Fitting a helical minibinder to a bacterial VOC domain

A protein surface that mixes aromatic rings with carboxylates poses a chemical problem. Covering the rings releases ordered water, but covering the acids is costly unless the binder replaces the polar partners they lose. The site considered here, on a bacterial VOC domain-containing protein, presents both kinds of group on its strands and neighboring loops.

The target sequence is: MKIKGIVWLGTRTDRFEQMTDFCRDLLGLSQRLLEPGFAVFDLPNGDVLEVFGPQQSVNAFMDHPVAGFLVDDIAAARCEMEAKGIEFIVPIHGDFDDYRWTHFRAPDGFVYELTYSTSHPAIAE

The starting binder, a helical minibinder of 85 residues, is: MKREVDEEKVRKFLESNKEFYKLSDEDFEIWVEQALIFYGLPEKLSRALIRLFFNIMFDYFFDGKDPEEFEKRMKRIKKLAKKSQ

Structure prediction before any mutation:
């Protein structure tokens, strides 16, 4: 597998409005989406920052900011990582073609994201 | 390409797979496709909207969220998908 970068950061917080205001107003990030308990901010280089509210139990592992690694082939990367004993906690999510992600437990005991996106400059031609 | 929908089969599939995040990759892709069709969403969603879609599905299927709120959020995501595509 080939790691293309850390291109995603997710943070779960009960201070959702304060955090989304910070991202938009102080950091000046482009707000792609703002919905109850979920916000998406684009970075200039194609990276993404996401903010989650506290309500979803499936995000309970997000007691800290979570980094996402961009790979060139997510299925092959997962296969290689599993062969080395890395636990994946969900199937590969997303659509058929353009955007996929999954989550794994790293040796530090924390969950991280593995992602693929056809629109990210490190993948796009 | 237009997909034909057997509503009864799709409903049974979605209801029987409440732990859809534990499916094999192949079965999960089918589940996602059928769920999008069943709820009247576009075949493809933007990156932000596909993540929102999964947040809504998790809230409903695993956190026991209000069915009325679920329908409201599904209407909202359909509107966003039409606007931002």
């Amino acid at each position: 597998m080939k790691i293309k970068g850390i291109v995603w950061l997710g943070t779960r917080t009960d201070r959702f409005e304060q955090m989304t205001d910070f991202c938009r107003d102080l950091l000046g990030l482009s707000q792609r989406l703002l919905e109850p308990g979920f916000a998406v901010f684009d970075l200039p280089n194609g990276d993404v920052l996401e903010v989650f509210g506290p309500q979803q139990s499936v995000n309970a592992f997000m007691d800290h900011p979570v980094a996402g690694f961009l790979v060139d082939d997510i299925a092959a990367a997962r296969c290689e990582m599993e062969a080395k004993g890395i636990e994946f906690i969900v199937p590969i999510h997303g659509d058929f073609d353009d955007y996929r992600w999954t989550h794994f437990r790293a040796p530090d005991g924390f969950v991280y994201e593995l992602t693929y996106s056809t629109s990210h400059p490190a993948i796009a031609e | 390409m237009k997909r034909e929908v057997d509503e009864e089969k799709v409903r049974k599939f979605l209801e029987s797979n409440k732990e859809f995040y534990k499916l094999s990759d192949e079965d999960f892709e089918i589940w996602v496709e059928q769920a999008l069709i069943f709820y009247g969403l576009p075949e493809k969603l933007s990156r932000a909207l596909i993540r929102l879609f999964f947040n809504i599905m998790f809230d409903y299927f695993f956190d026991g969220k209000d069915p009325e709120e679920f329908e409201k959020r599904m209407k909202r995501i359909k509107k966003l998908a039409k606007k931002s595509q």

All structures and outcomes described here are computed predictions, plausible but untested by experiment. Each mutant is made from, and compared with, the best design so far, called the working design.

The first mutant carries Arg51Tyr in binder helix 3. The arginine lies against the target's Trp8, Phe38, Tyr99 and Trp101, hydrogen bonds to Tyr99, and forms salt bridges with Glu50 and Glu113. The prediction flags a large loss of affinity. The mutant cannot be placed reliably on the target. Tyrosine could suit the aromatic surroundings, but it cannot balance the acids, which probably explains the loss.

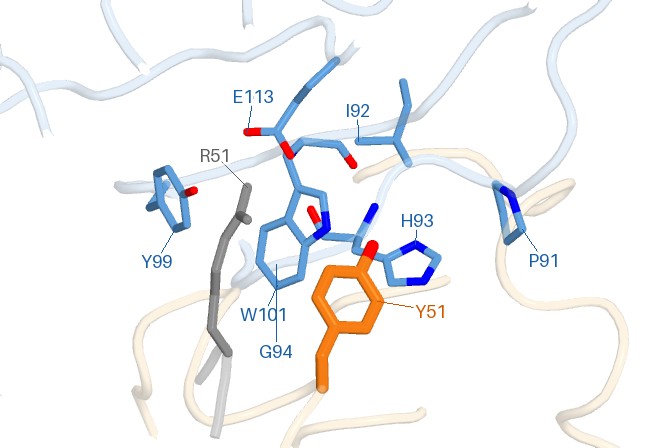
Arg51Tyr is laid onto the earlier design's pose, with the old side chain gray, the new one orange, and target Pro91, Ile92, His93, Gly94, Tyr99, Trp101 and Glu113 blue. In every panel, a dashed line is a polar contact in that particular model; the text counts only contacts that most of the models share.

The next mutant combines Phe28Tyr and Arg76Asn. Phe28, in helix 2, covers target Pro91, Ile92 and His93, while Arg76, in helix 4, pairs with target Glu35. In silico, affinity declines relative to the working design. The tyrosine hydrogen bonds to target His93 but leaves Ile92, and the asparagine offers Glu35 a hydrogen bond in place of a salt bridge. Either exchange could be responsible.

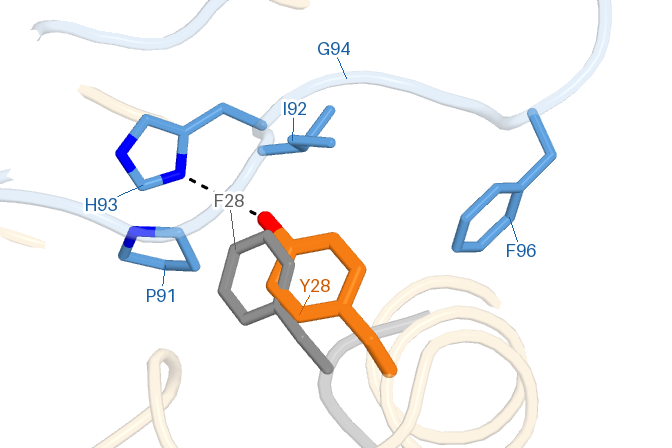
Phe28Tyr is shown beside target Pro91, Ile92, His93, Gly94 and Phe96.

Glu29Ala shortens a helix 2 residue that touches target Phe96 and forms a salt bridge with Arg100. With this change, the complex is expected to form about as readily, and the working design stays as it is. Alanine still reaches Phe96, so the salt bridge seems to contribute little on balance.

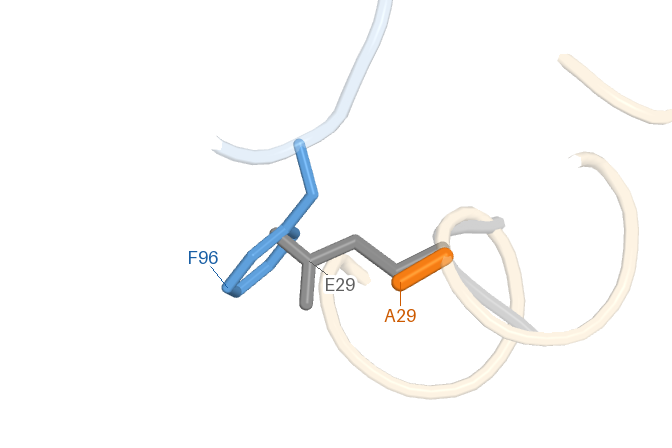
Glu29Ala is shown with target Phe96, the old binder laid onto the new pose.

Phe28Gln and Asp63Leu replace the ring over target Pro91 to His93 and a helix 3 hydrogen bond to target Ser57. The model signals a possible loss of affinity. Glutamine only grazes Pro91 and Ile92, and leucine meets Ser57 without the hydrogen bond. Reduced nonpolar cover, the missing bond, or both may account for the result.

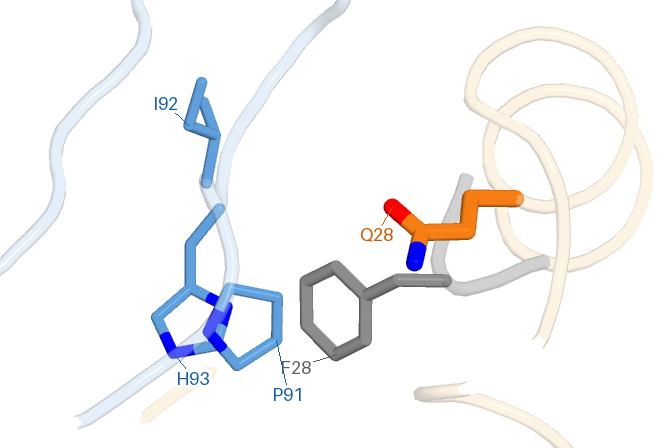
Phe28Gln is shown beside target Pro91, Ile92 and His93.

Arg76Thr changes only the binder's salt bridge partner for target Glu35. Computed affinity falls below that of the working design. The short, neutral threonine scarcely reaches the glutamate, suggesting that arginine's length and charge are useful here.

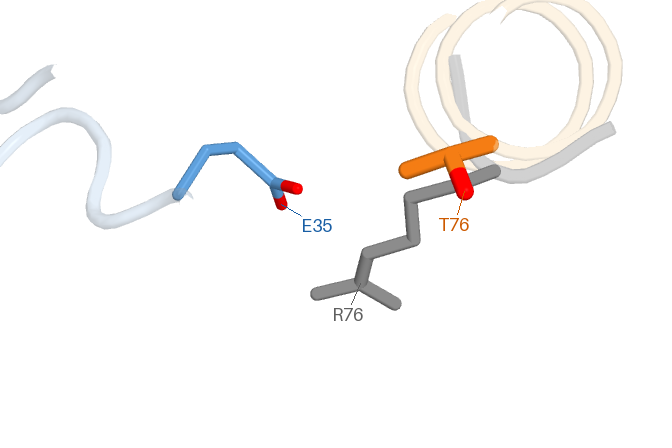
Arg76Thr is shown with target Glu35.

Glu33Lys reverses the charge of a helix 2 residue that rests against target Phe96. The complex is predicted to form more readily, and this mutant becomes the working design. The lysine makes no lasting contact, and binder Lys44 even loses its salt bridge to target Asp97, so contacts do not explain the gain. A plausible cause is longer-range electrostatics, since Phe96 lies among the target's Asp95, Asp97 and Asp98, which would repel a glutamate.

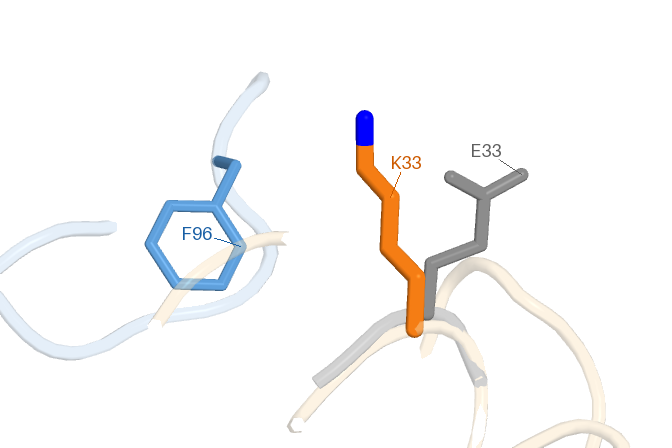
Glu33Lys is shown with target Phe96.

Leu23Ala and Leu45Val trim two binder loop residues that only brush target Pro91 and Asp95, respectively. The prediction points to a large loss of affinity. No dependable bound arrangement emerges, and such light contacts hardly explain why. One or both leucines may support the binder's own fold.

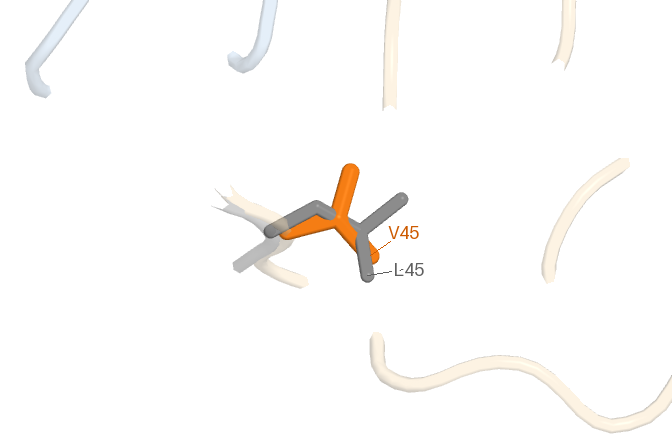
Leu45Val is shown with no target residue near enough to draw.

Leu23Glu puts a charge at the loop position that skims target Pro91. In silico, affinity drops relative to the working design. The glutamate finds no regular partner on the target, while binder Phe28 loses contact with target Phe96 and binder Asp59 moves from target Gln56 to Ser57. The effect appears indirect, consistent with a structural role for Leu23.

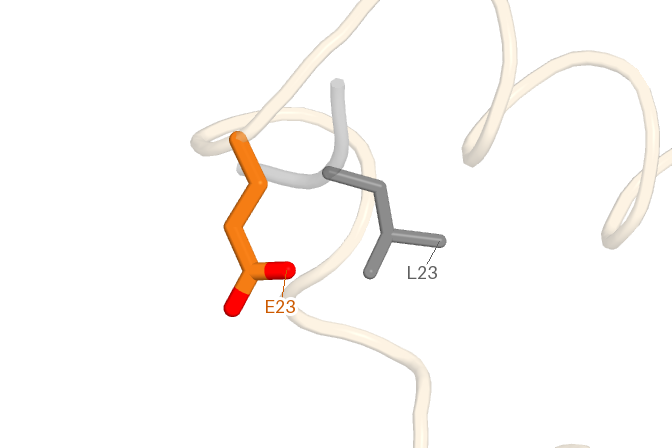
Leu23Glu is shown with the old binder laid onto the new pose and no target residue within drawing range.

Leu52Val and Asp59Asn both lie in helix 3, where the leucine nestles against target Leu33, Glu35 and Phe38 and the aspartate touches Gln56. With these changes, the complex is expected to form far less readily. The model settles on no trustworthy placement. Valine's shorter reach and weaker preference for helices may be at fault, but the removed charge cannot be excluded.

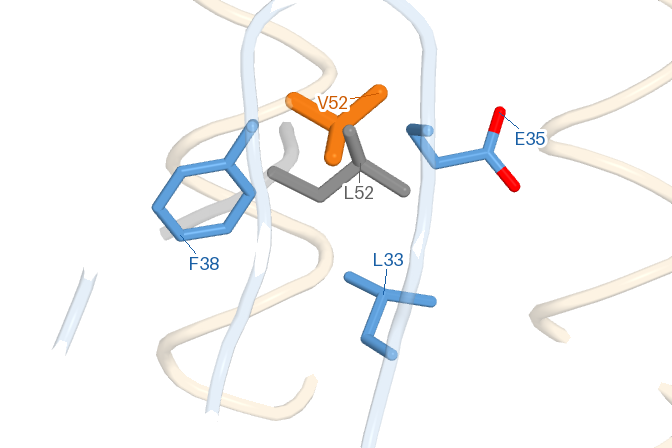
Leu52Val is shown beside target Leu33, Glu35 and Phe38.

Asn17Gln, in helix 1, and Pro42Ala, in a loop, alter residues that have no persistent contact with the target. The prediction flags a large gain in affinity, and both changes enter the working design. The binder shifts on the target. Gln17 now lies against target Pro91 and hydrogen bonds to His93 and the Ile92 backbone, while Ala42 stays out of contact.

In this arrangement, binder Arg3 pairs with target Asp95 and joins binder Val5 against target Phe96, whereas binder Phe28 leaves target Pro91 and His93. Glutamine's extra methylene may bring its amide within bonding distance, and removing proline may let the loop adjust. Neither change is tested alone, so the credit cannot be assigned.

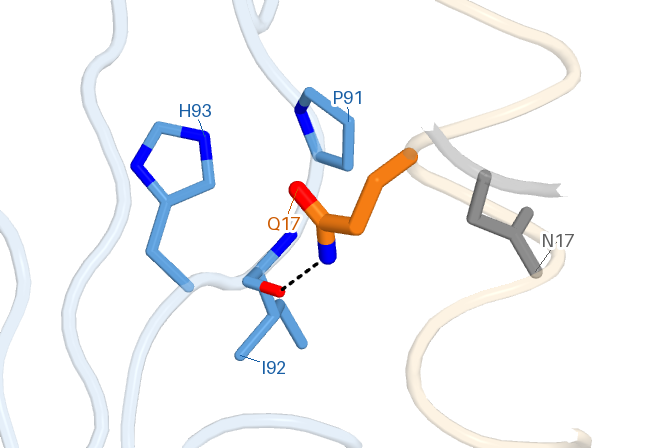
Asn17Gln is shown with target Pro91, Ile92 and His93, the old binder laid onto the new pose.

Lys44Glu and Arg76Tyr replace a loop lysine that now just skirts target Asp98, Thr118 and Ser119, and the arginine paired with target Glu35. Computed affinity is lower than the working design's. The glutamate does not engage the target, and the tyrosine hydrogen bonds to Glu35 without balancing its charge. This agrees with the earlier changes at position 76, although a new acid near Asp98 may also hurt.

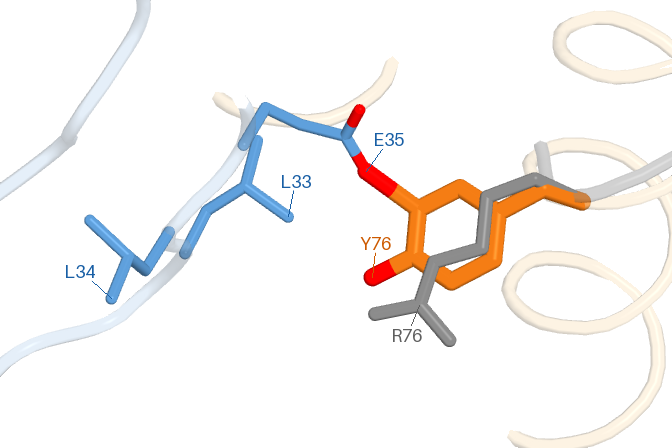
Arg76Tyr is shown beside target Leu33, Leu34 and Glu35.

Phe13Asp and Phe20Leu alter helix 1. Phe13 spreads across target His93, Gly94, Asp95, Phe96 and Arg100, and Phe20 covers target Ile89, Val90 and Pro91. The complex is predicted to form less readily. Aspartate gains a salt bridge to Arg100 but otherwise keeps only Phe96, and leucine misses Ile89. The new ion pair apparently does not repay the lost aromatic surface.

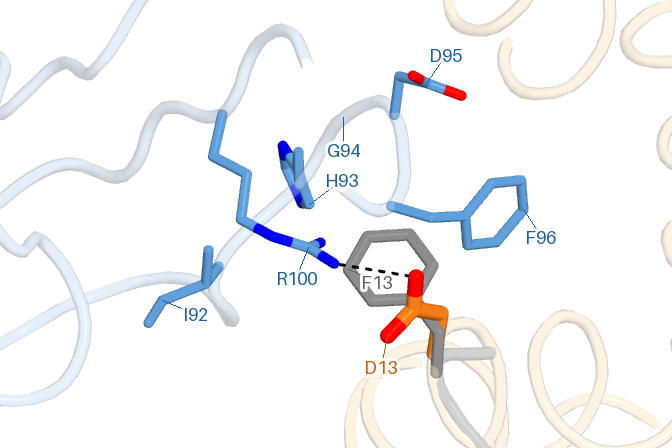
Phe13Asp is shown with target Ile92 through Phe96 and Arg100.

Asn55Gly removes the side chain of a helix 3 residue that leans on target Gln56 and hydrogen bonds to it through the binder backbone. The model indicates a possible loss of affinity. Glycine makes only glancing contact with target Gln56 and Val58, and binder Leu52 parts from target Leu33. Lost contact and a more flexible helix are both reasonable explanations.

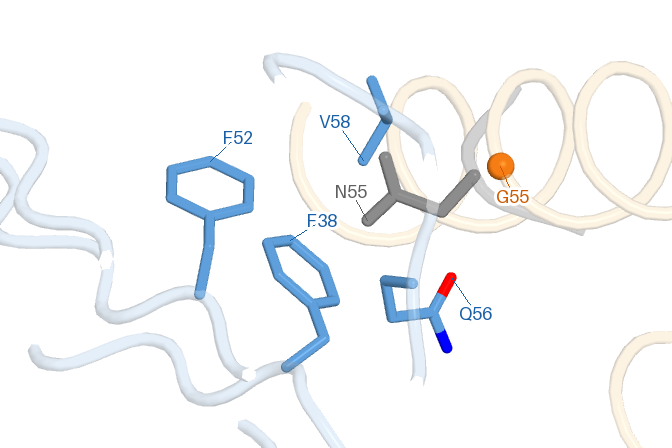
Asn55Gly is shown with target Phe38, Phe52, Gln56 and Val58.

Phe13Leu and Leu52Ile keep both positions hydrophobic, one along target His93 to Phe96 and Arg100, the other against target Leu33, Glu35 and Phe38. In silico, affinity declines from that of the working design. Isoleucine retains the same neighbors, but Leu13 loses target His93 and Gly94, and binder Gln17 and Tyr39 lose their hydrogen bonds to the target backbone. This hints that position 13 needs a broad ring, though the isoleucine may contribute too.

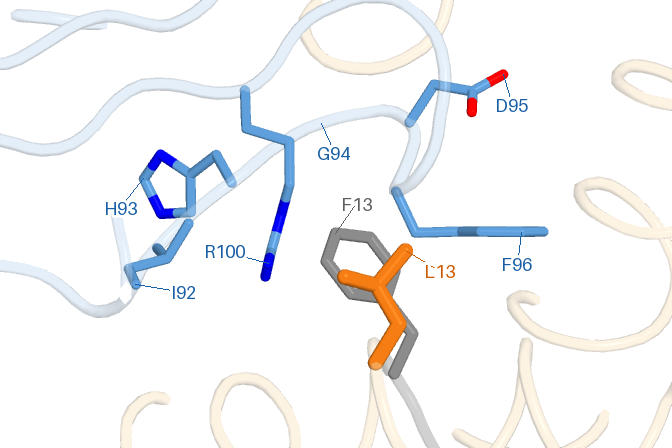
Phe13Leu is shown with target Ile92 through Phe96 and Arg100.

Phe62Leu changes a helix 3 residue that contacts target Val58. The complex is expected to form more readily, and the mutant becomes the working design. Leucine only brushes target Ser57 and Val58, while binder Arg47 gains a hydrogen bond to the backbone of target Gly46 and a contact with Ser119. The local contacts do not explain the gain, but a smaller side chain might let the helix settle better.

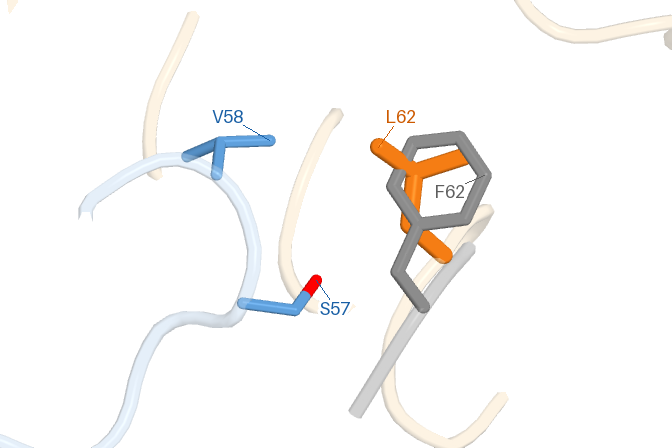
Phe62Leu is shown beside target Ser57 and Val58.

Phe54Met replaces a helix 3 ring seated against target His93, Gly94 and Trp101. The prediction flags a possible loss of affinity. Methionine touches the same residues, although binder Gln17 loses its hydrogen bond to His93. A flat, rigid ring probably fits this surface better than a flexible chain.

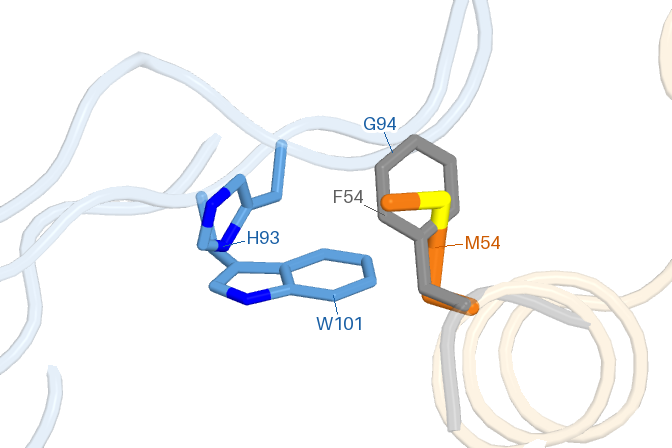
Phe54Met is shown with target His93, Gly94 and Trp101.

Phe54Tyr and Asp59His add a hydroxyl to that same ring and replace an aspartate that now hydrogen bonds to target Gln56. Computed affinity falls far below the working design's. Tyrosine keeps the ring's neighbors and bonds to the Gly94 backbone, but histidine hardly reaches Gln56, and binder Gln17 again loses its bond to target His93. The hydroxyl may disturb a close fit, or the loss at Gln56 may dominate.

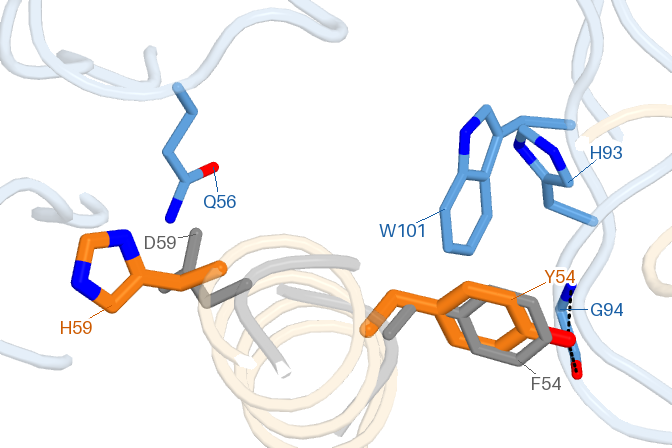
Phe54Tyr and Asp59His are shown with target Gln56, His93, Gly94 and Trp101.

The best design overall carries Asn17Gln, Glu33Lys, Pro42Ala and Phe62Leu. It is predicted to bind far better than the starting binder, and its interface is modelled with confidence.

Its sequence is: MKREVDEEKVRKFLESQKEFYKLSDEDFEIWVKQALIFYGLAEKLSRALIRLFFNIMFDYFLDGKDPEEFEKRMKRIKKLAKKSQ

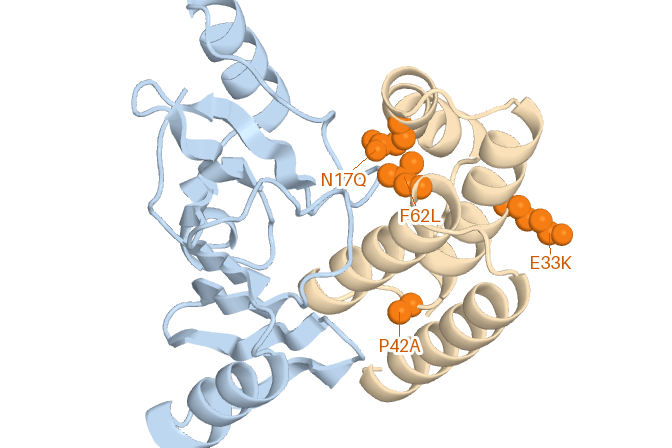
The final complex is shown with the target pale blue, the binder pale orange, and side chains that differ from the start as orange spheres.

The predictions favor a binder that answers the target's rings and acids together. On helix 3, they favor arginine at position 51, lying among aromatic residues while pairing with target Glu50 and Glu113, with phenylalanine at 54 and asparagine at 55. Arginine at 76 supplies a long, positive partner for target Glu35. Evidence from paired changes also supports the binder's Leu52, Asp59 and Asp63 on helix 3, and its Phe13, Gln17 and Phe20 on helix 1, where two rings and an amide follow the target loop from Ile89 to Phe96. Around this core, the favored design has lysine at 33, leucine at 62, and alanine at 42 alongside Gln17.

The predictions disfavor neutral replacements for the arginines at 51 and 76, smaller side chains in place of the rings covering the target's His93 loop, glycine at 55, and changes to the binder's loop leucines, even though they scarcely meet the target. An added hydrogen bond or salt bridge should always be weighed against the contacts given up to make it.